# Substitutions in a minibinder against a CheY-like receiver domain

The target, from a *Microcella* response regulator containing a CheY-like receiver: MAAPDRPATVVVADDDDLVRTVLRMALSSMSLTVREAADSRALAAAVDDGAVDLTILDISIPGPGLAANVALVREAAPDARILILSGDTEVPASEAPLIDDFARKPIDLDELRSRVSHLLGTPSASTP

The starting 75-residue minibinder: QEEEEEEEEREEIKRLLKRLEQYLQYLEEILQMLVEEFASNGDEDSEERNEAMMEIFAAAEKIMKTLDKLREIIQ

Predicted structure:
């Protein structure tokens, strides 16, 4: 059986090393390549380091803020999906059309896998 | 000014309690993954089991550090 050309690539951007590791562990059963970023500078590097299919982005990651981080991902990887995770911060109405999904932390790991599978299996929100 | 400082302290306590709740829920998720791994593999080693066990200690450390920060504020 021929191997697939490449597994989907997911960036996990959160400054909490336990959260990043737990999310990576939860995704390990899905045959994904996972890149990790602890701040916005590392996020920029991760999305520039080749094709990215999904970014899971902590709303409070250290750096220039949600709007700048979303714009950064969109510029570097315009077709990548964006899932925002937040403990108690709301996504501003101005940013809601620019992201693909939003979930509260802590997220149930079965729910995480379901959302990731859905986002990777559907066209980006920018497709007519 | 004193009321602003008390409000900031209350907000910091809320943030720390939320963080503690998050770490406890992730510890529960790690434990569940470990239970499921044992049910599947019994006594056989697996990388999933080893990683889950390491992350239990990491979660416990994060929980203890969060409690220490709370104790510092409410002392």
């Amino acid at each position: 059986m021929a191997a697939p050309d490449r597994p989907a690539t997911v960036v996990v951007a959160d400054d909490d090393d336990l959260v990043r590791t737990v999310l990576r562990m939860a995704l390990s059963s899905m045959s994904l390549t996972v890149r990790e970023a602890a701040d916005s500078r590392a996020l920029a590097a991760a999305v520039d380091d080749g094709a990215v299919d999904l970014t899971i982005l902590d709303i409070s990651i250290p750096g220039p803020g949600l709007a700048a981080n979303v714009a950064l991902v969109r510029e570097a990887a315009p077709d990548a999906r964006i899932l925002i995770l937040s403990g108690d911060t709301e996504v501003p109405a101005s940013e809601a059309p620019l992201i693909d999904d939003f979930a509260r932390k802590p997220i149930d790991l079965d729910e995480l896998r379901s959302r990731v599978s859905h986002l990777l299996g559907t066209p980006s929100a920018s497709t007519p | 000014q004193e009321e602003e400082e008390e409000e900031e302290e209350r907000e910091e306590i809320k943030r720390l309690l939320k963080r503690l709740e998050q770490y406890l829920q992730y510890l529960e998720e790690i434990l569940q993954m470990l239970v499921e791994e044992f049910a599947s593999n019994g006594d056989e080693d697996s990388e999933e089991r080893n990683e889950a066990m390491m992350e239990i200690f990491a979660a416990a450390e994060k929980i203890m550090k969060t409690l220490d920060k709370l104790r510092e504020i409410i002392q």

The site combines a largely nonpolar helical surface of the target (L18, V19, T21, V22, M25) with the loop from K105 to D108 and the adjoining L109. Charged target residues, including D16, D17, D110 and R113, border it. The binder meets this surface with two helices: helix 1 supplies Y23, Y26 and their neighbors, while helix 2 supplies E51, E55, A59 and K62.

All structures and effects on binding described here are a prediction model's presumably reasonable guesses, not measurements. Each mutant is compared with the baseline, the best design up to that point.

## Q22R, A52Y, E55K and K62Y

With Q22R, A52Y, E55K and K62Y, predicted affinity falls, and the binder cannot be placed reliably. In the baseline, binder K62 forms salt bridges with target D16 and D17, while E55 lies against target T21 and M25. Tyrosine cannot replace those charge pairs, although any of the four substitutions could be responsible.

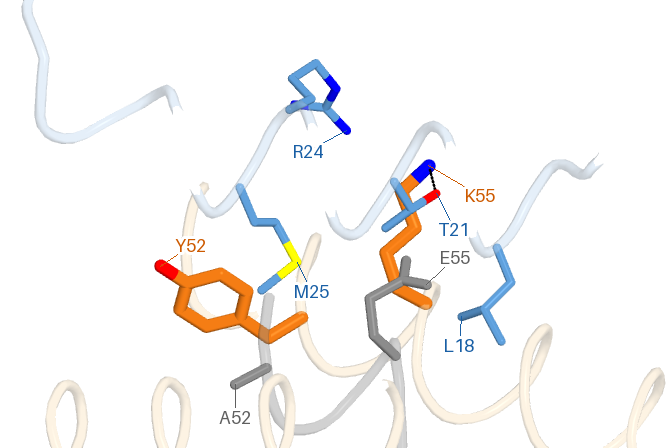
E55K and A52Y near target L18, T21, R24 and M25, with old side chains in gray, new ones in orange and target residues in blue. Each close-up shows one of several predicted models, with close polar atoms joined by dashes; the text goes by what most predictions agree on, which may be fewer bonds.

## Y23D and Q25M

The pair Y23D and Q25M is disfavored by the calculation, which finds no convincing complex. Binder Y23 normally hydrogen-bonds to target D16 and covers L18, and binder Q25 rests on target P106. Aspartate at 23 would probably both lose that packing and repel D16.

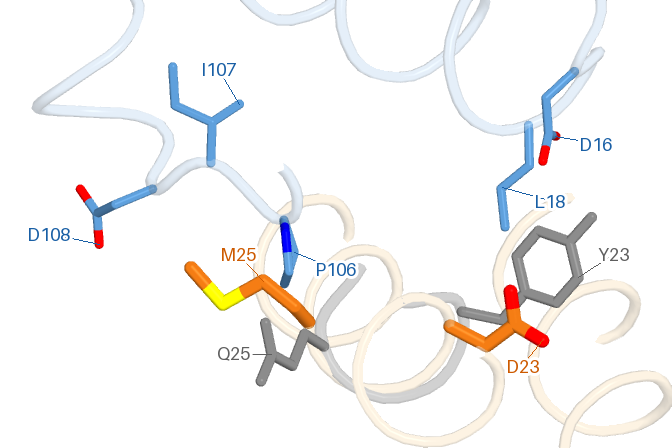
Q25M and Y23D with target D16, L18 and P106 to D108.

## Q25D, Y26F, E29L and E48H

Together, Q25D, Y26F, E29L and E48H come out behind in the prediction, again without a dependable binding mode. Binder Y26, which lies on target V19 and V22, loses its hydroxyl. E29L removes an acid near target D108, but Q25D may put another beside the same loop.

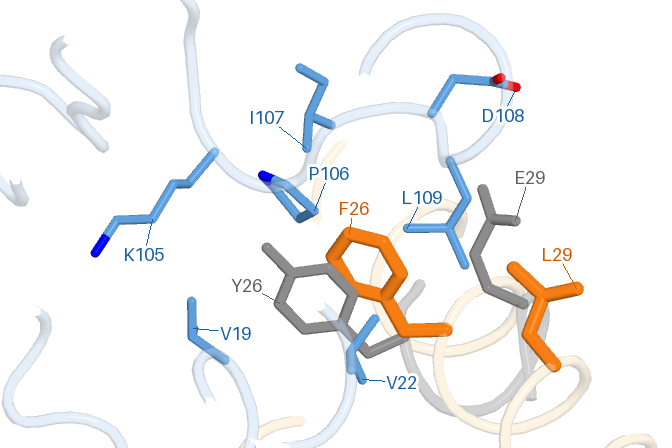
Y26F and E29L with target V19, V22 and K105 to L109.

## Q25F and E29Q

On introducing Q25F and E29Q, predicted affinity rises. Binder Q25 touches only P106 of the target, whereas the phenylalanine ring extends along P106, I107 and D108. Glutamine at 29 removes the like charge near target D108 and hydrogen-bonds to the backbone of L109. Binder Y26, though unchanged, gains a hydrogen bond to the target's I107 backbone.

Broader packing and better polar pairing plausibly both contribute, since backbone groups in a loop are often free to take a partner. This mutant becomes the baseline.

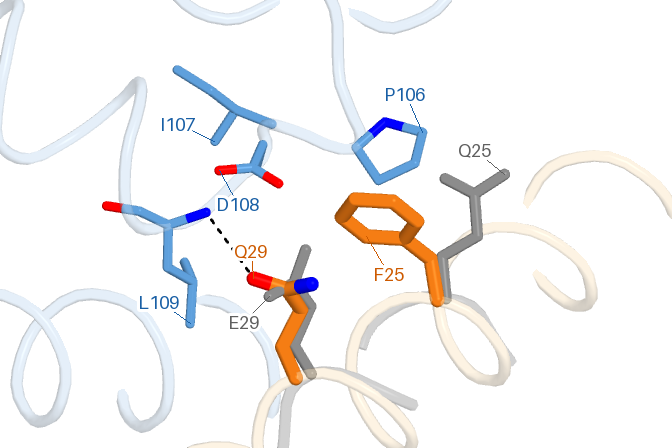
Q25F and E29Q beside target P106, I107, D108 and L109.

## E48R and K62L

E48R with K62L is predicted to be very harmful, leaving the binder's position uncertain. Binder E48 only grazes target S28, but K62 pairs with target D17 and packs against L18. Leucine could preserve the packing but not the salt bridge, which makes it the likelier culprit.

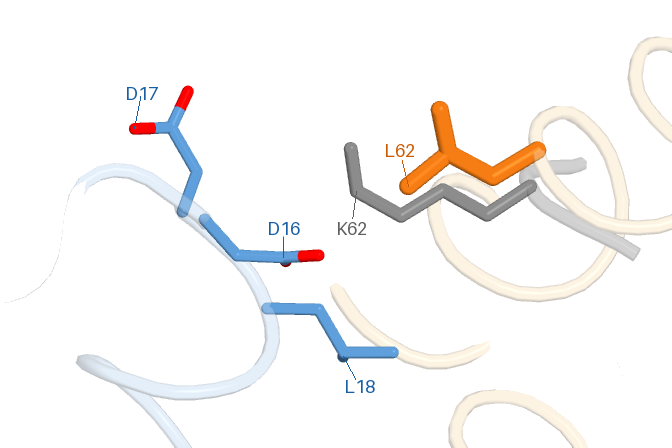
K62L near target D16, D17 and L18.

## Y23F, E51Q and A52Y

Under Y23F, E51Q and A52Y, the modelled interface deteriorates sharply, and no trustworthy arrangement emerges. Two conservative-looking changes each remove a polar interaction: F23 lacks the hydroxyl that bonds to target D16, and Q51 lacks the charge that pairs with target R24. Tyrosine at 52 might also crowd target M25.

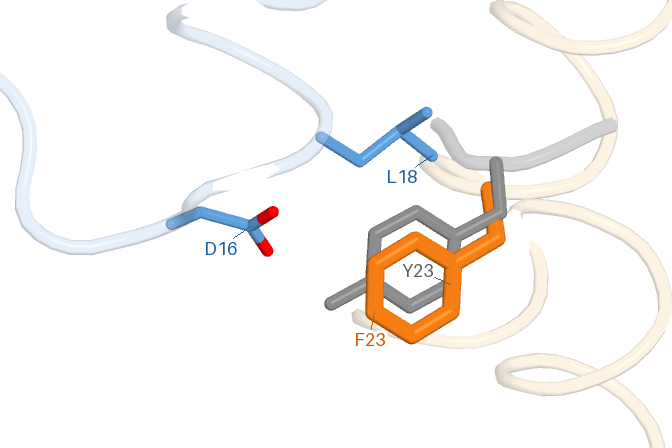
Y23F near target D16 and L18.

## K18F, M33E and E51L

The combination K18F, M33E and E51L is predicted to be harmless but no real improvement, so the baseline stands. Binder F18 exchanges a salt bridge with target D88 for packing on G87 and K105. E33 gives up methionine's contacts with target M25 and L109 and pairs with R113, though close to the acidic D110. L51 keeps contact with target M25 but loses the bridge to R24.

Binder Y26 also trades target V19 for L109, and I30 leaves target V22. Gains and losses appear to cancel.

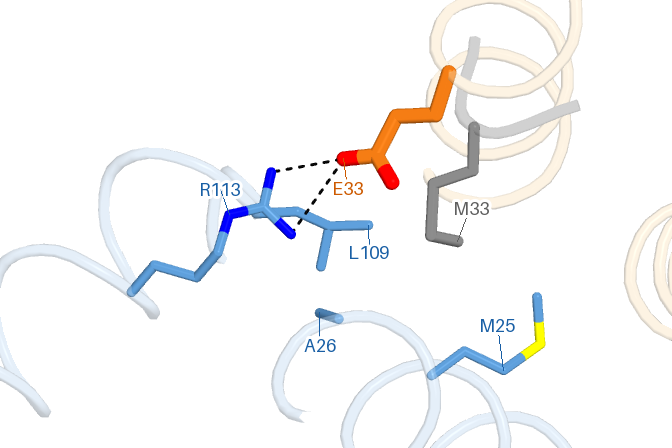
M33E among target M25, A26, L109 and R113.

## K18F, E55K and K62H

The calculation strongly disfavors K18F, E55K and K62H and cannot settle on a complex. K18F is tolerated in the preceding mutant, so suspicion falls on helix 2. There, K55 would bring a positive charge to target T21 and M25, and the shorter, mostly neutral H62 is a poor partner for target D17.

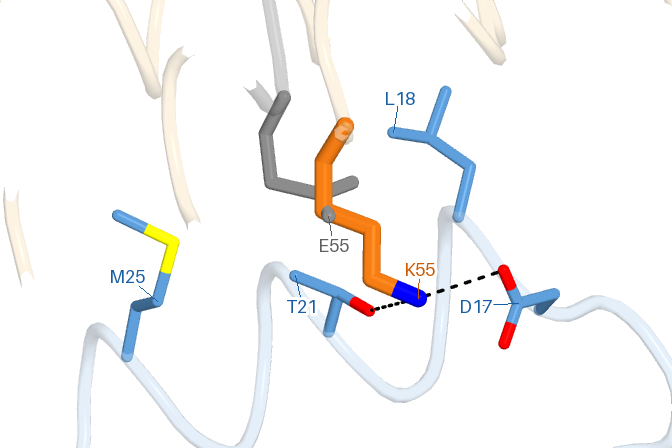
E55K near target D17, L18, T21 and M25.

## Q22E, E51L and K62Q

Q22E, E51L and K62Q lower predicted affinity. Binder residue 22 shifts from target V19 to K105 and P106, without forming a salt bridge. L51 hardly reaches target M25, and Q62 keeps only its packing on target L18, so the bridges to R24 and D17 both disappear. Binder M33 also loses target L109. These uncompensated losses may explain the decline.

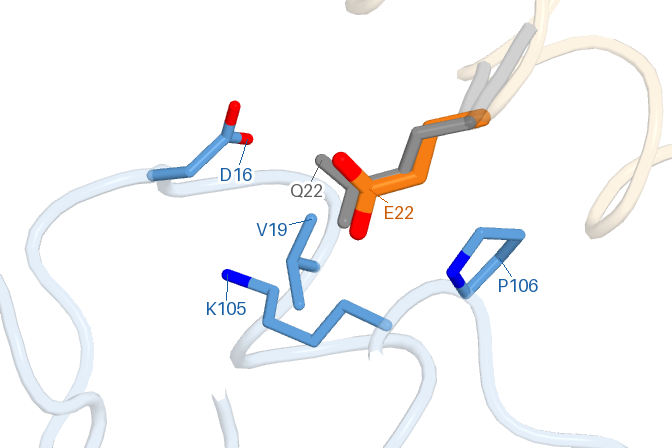
Q22E with target D16, V19, K105 and P106.

## F25G and A59R

The mutant carrying F25G and A59R comes out far behind in the prediction, with no well-defined docking. Glycine removes the ring lying along target P106 to D108 and tends to weaken helices. Arginine puts a long, charged side chain where a small alanine meets target L18. Either could be damaging.

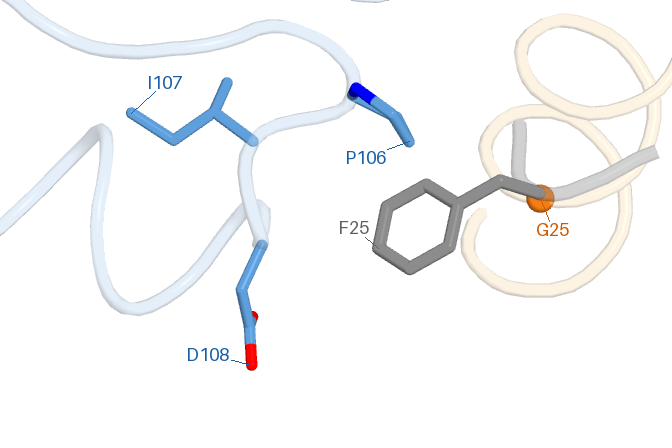
F25G beside target P106, I107 and D108.

## M33E and E55L

With M33E and E55L, the modelled interface improves. Binder L55 retains the glutamate's contacts with target T21 and M25 and adds V22, giving this largely nonpolar patch a matching partner. E33 again pairs with target R113 despite the nearby D110. Binder Y26 gains packing on target L109 and Q29 on D108, while K18 loses its packing on D88.

M33E has already appeared in a neutral mutant, which suggests, without proving, that leucine provides the advantage. Both substitutions enter the baseline.

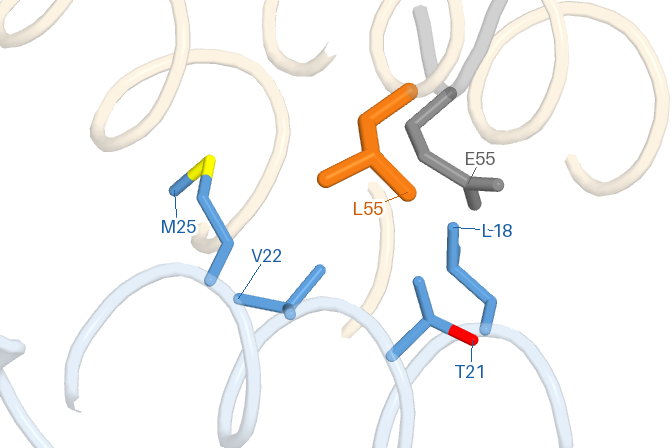
E55L with target L18, T21, V22 and M25.

## K18A, Y23L, Y26F and L55F

After K18A, Y23L, Y26F and L55F, predicted affinity falls steeply. Binder A18 loses the bridge to target D88, L23 keeps target L18 but not the hydrogen bond to D16, and F26 loses the bond to the target's I107 backbone along with packing on V19 and P106. F55 moves from target T21 toward L18, which binder A59 no longer touches. Much nonpolar contact survives, but it seemingly cannot replace the polar anchors.

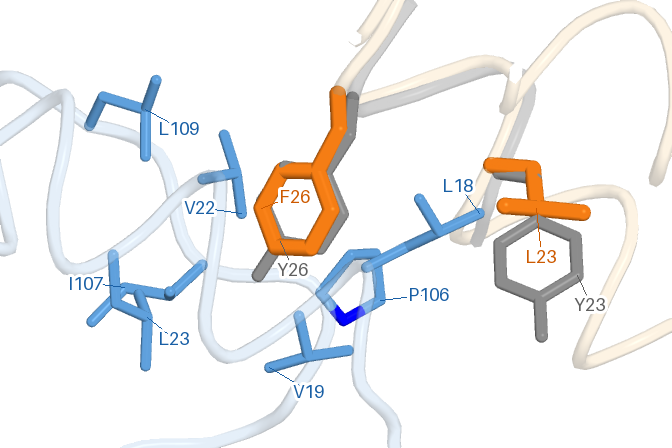
Y26F and Y23L with target L18, V19, V22, L23, P106, I107 and L109.

## Y23V, S40N, L55R and K62R

Y23V, S40N, L55R and K62R are heavily disfavored by the calculation, and the binding geometry is unresolved. Valine at 23 cannot hydrogen-bond to target D16 through its side chain, and arginine at 55 would bring charge against target V22 and M25. Binder S40 has no persistent target contact, and K62R keeps its charge, so these two are less obvious suspects.

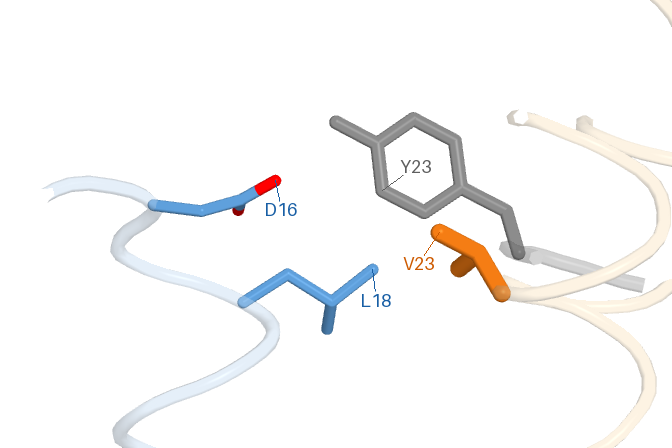
Y23V near target D16 and L18.

## K18F, E48L and E51L

The set K18F, E48L and E51L is predicted to be helpful and is carried forward. Binder F18 again swaps the bridge to target D88 for packing on G87 and K105. L48 reaches target M25, which E48 does not; L51 keeps its contact there, and binder E33 gains one.

In the preceding baseline, E51 already lacks its bridge to target R24, so replacing it may now cost little. A more nonpolar enclosure for target M25 is a plausible source of the gain.

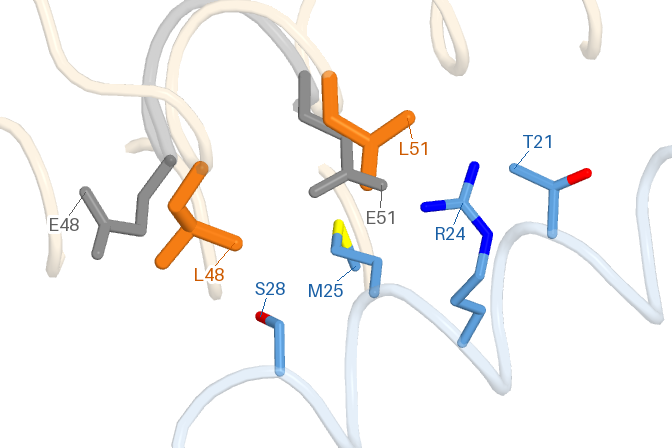
E51L and E48L with target T21, R24, M25 and S28.

## F18M, F25L, Y26R and E33F

With F18M, F25L, Y26R and E33F, the modelled interface deteriorates severely, to the point that no placement is credible. Three aromatic rings that meet the target's loops are removed, together with the charge that pairs with target R113. Y26R looks especially disruptive, because the tyrosine sits among nonpolar target V19, V22, P106 and L109.

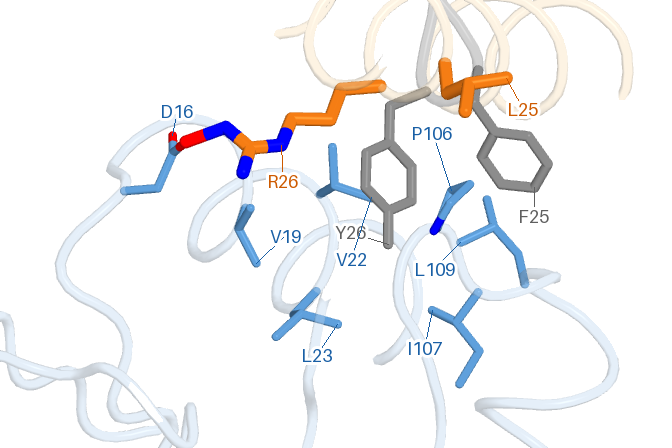
Y26R and F25L with target D16, V19, V22, L23, P106, I107 and L109.

## Q22K and Y23F

Predicted affinity drops markedly with Q22K and Y23F. Binder K22 leaves target V19 and forms a salt bridge with D16, while F23 retains target L18 but loses both its hydrogen bond and its packing with D16. Binder Y26 also loses target L109. The new charge pair apparently does not make up for these losses.

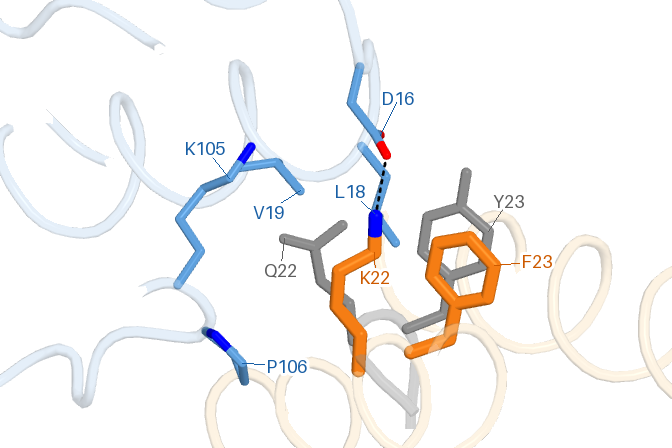
Q22K and Y23F with target D16, L18, V19, K105 and P106.

## Y23A and D43P

Y23A with D43P is predicted to be highly harmful. Alanine loses target D16 and scarcely brushes L18, and binder K62 switches from target D17 to D16. Binder position 43 lies in a loop and makes no lasting target contact as either residue. The tyrosine's loss is therefore the probable cause, although proline could affect the fold.

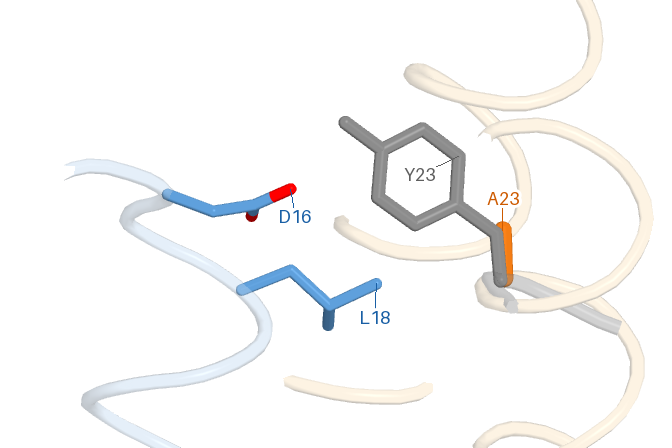
Y23A near target D16 and L18.

## I30V and E33W

I30V and E33W come out behind in the prediction. The smaller V30 still touches target V22. W33 packs on target M25 but loses L109 and the salt bridge to R113. Neither escaping the like charge of target D110 nor a new hydrogen bond from binder Q29 to target D108 seems enough to compensate.

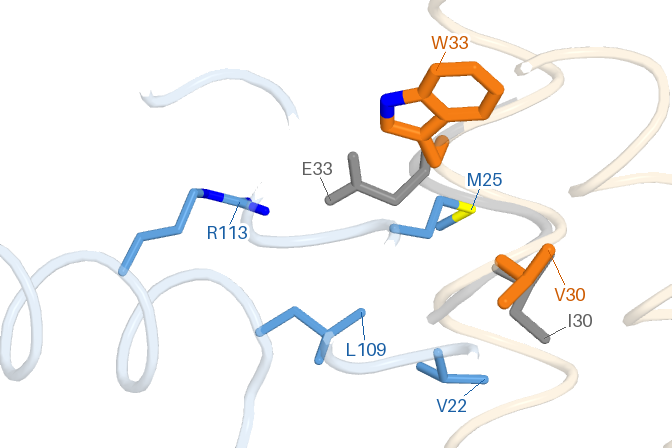
E33W and I30V with target V22, M25, L109 and R113.

## R19K, E21Y, Q22E and A52I

R19K, E21Y, Q22E and A52I are favored by the calculation, and all are retained. Binder positions 19 and 21, previously without stable target contacts, now engage: K19 pairs with target D16, and Y21 packs on target P106. E22 keeps target V19 and forms a salt bridge with K105. It also approaches target D16, a repulsion that K19 may offset. I52 packs against target M25, which alanine only skims.

Q22E has also appeared in a disfavored mutant, so its value may depend on its companions.

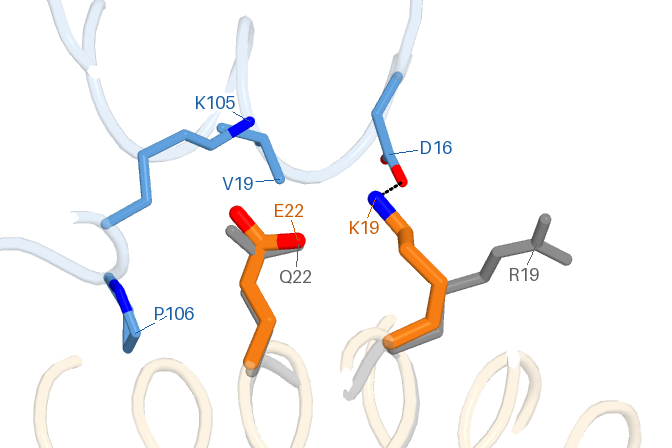
Q22E and R19K with target D16, V19, K105 and P106.

## The resulting design and what the target favors

This last mutant is the best overall, with a confidently modelled interface and a large predicted gain over the start. It carries K18F, R19K, E21Y, Q22E, Q25F, E29Q, M33E, E48L, E51L, A52I and E55L.

Its sequence: QEEEEEEEEREEIKRLLFKLYEYLFYLEQILQELVEEFASNGDEDSELRNLIMMLIFAAAEKIMKTLDKLREIIQ

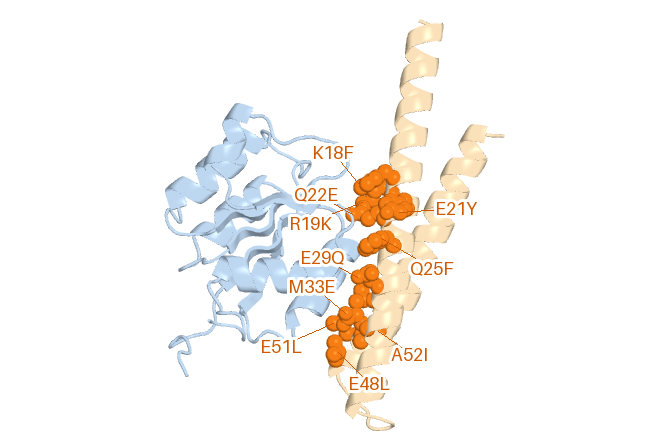
The whole final complex, with the target in pale blue, the binder in pale orange and side chains that differ from the start as orange spheres.

The predictions favor two tyrosines on binder helix 1, each combining packing with a hydrogen bond: Y23 to target D16 and Y26 to the target's I107 backbone. Every mutant replacing either fares worse, including those with phenylalanine, though always alongside other substitutions. Along the target's loops, the favored design has aromatic rings at binder positions 18, 21 and 25, and a neutral amide at 29 that bonds to the backbone of target L109.

On helix 2, the predictions favor aliphatic side chains at 48, 51, 52 and 55 around target M25, with a small alanine at 59 against target L18. Binder I30 adds cover over target V22. Complementary charges line the edge, where binder K19, E22, E33 and K62 pair with target D16, K105, R113 and D17, respectively.

Because the substitutions come in groups, these preferences remain inferences. On that basis, the predictions argue against removing either tyrosine hydroxyl, replacing K62, stripping the ring from 25, putting positive charge at 26, 55 or 59, or exchanging E33 for a bulky aromatic residue.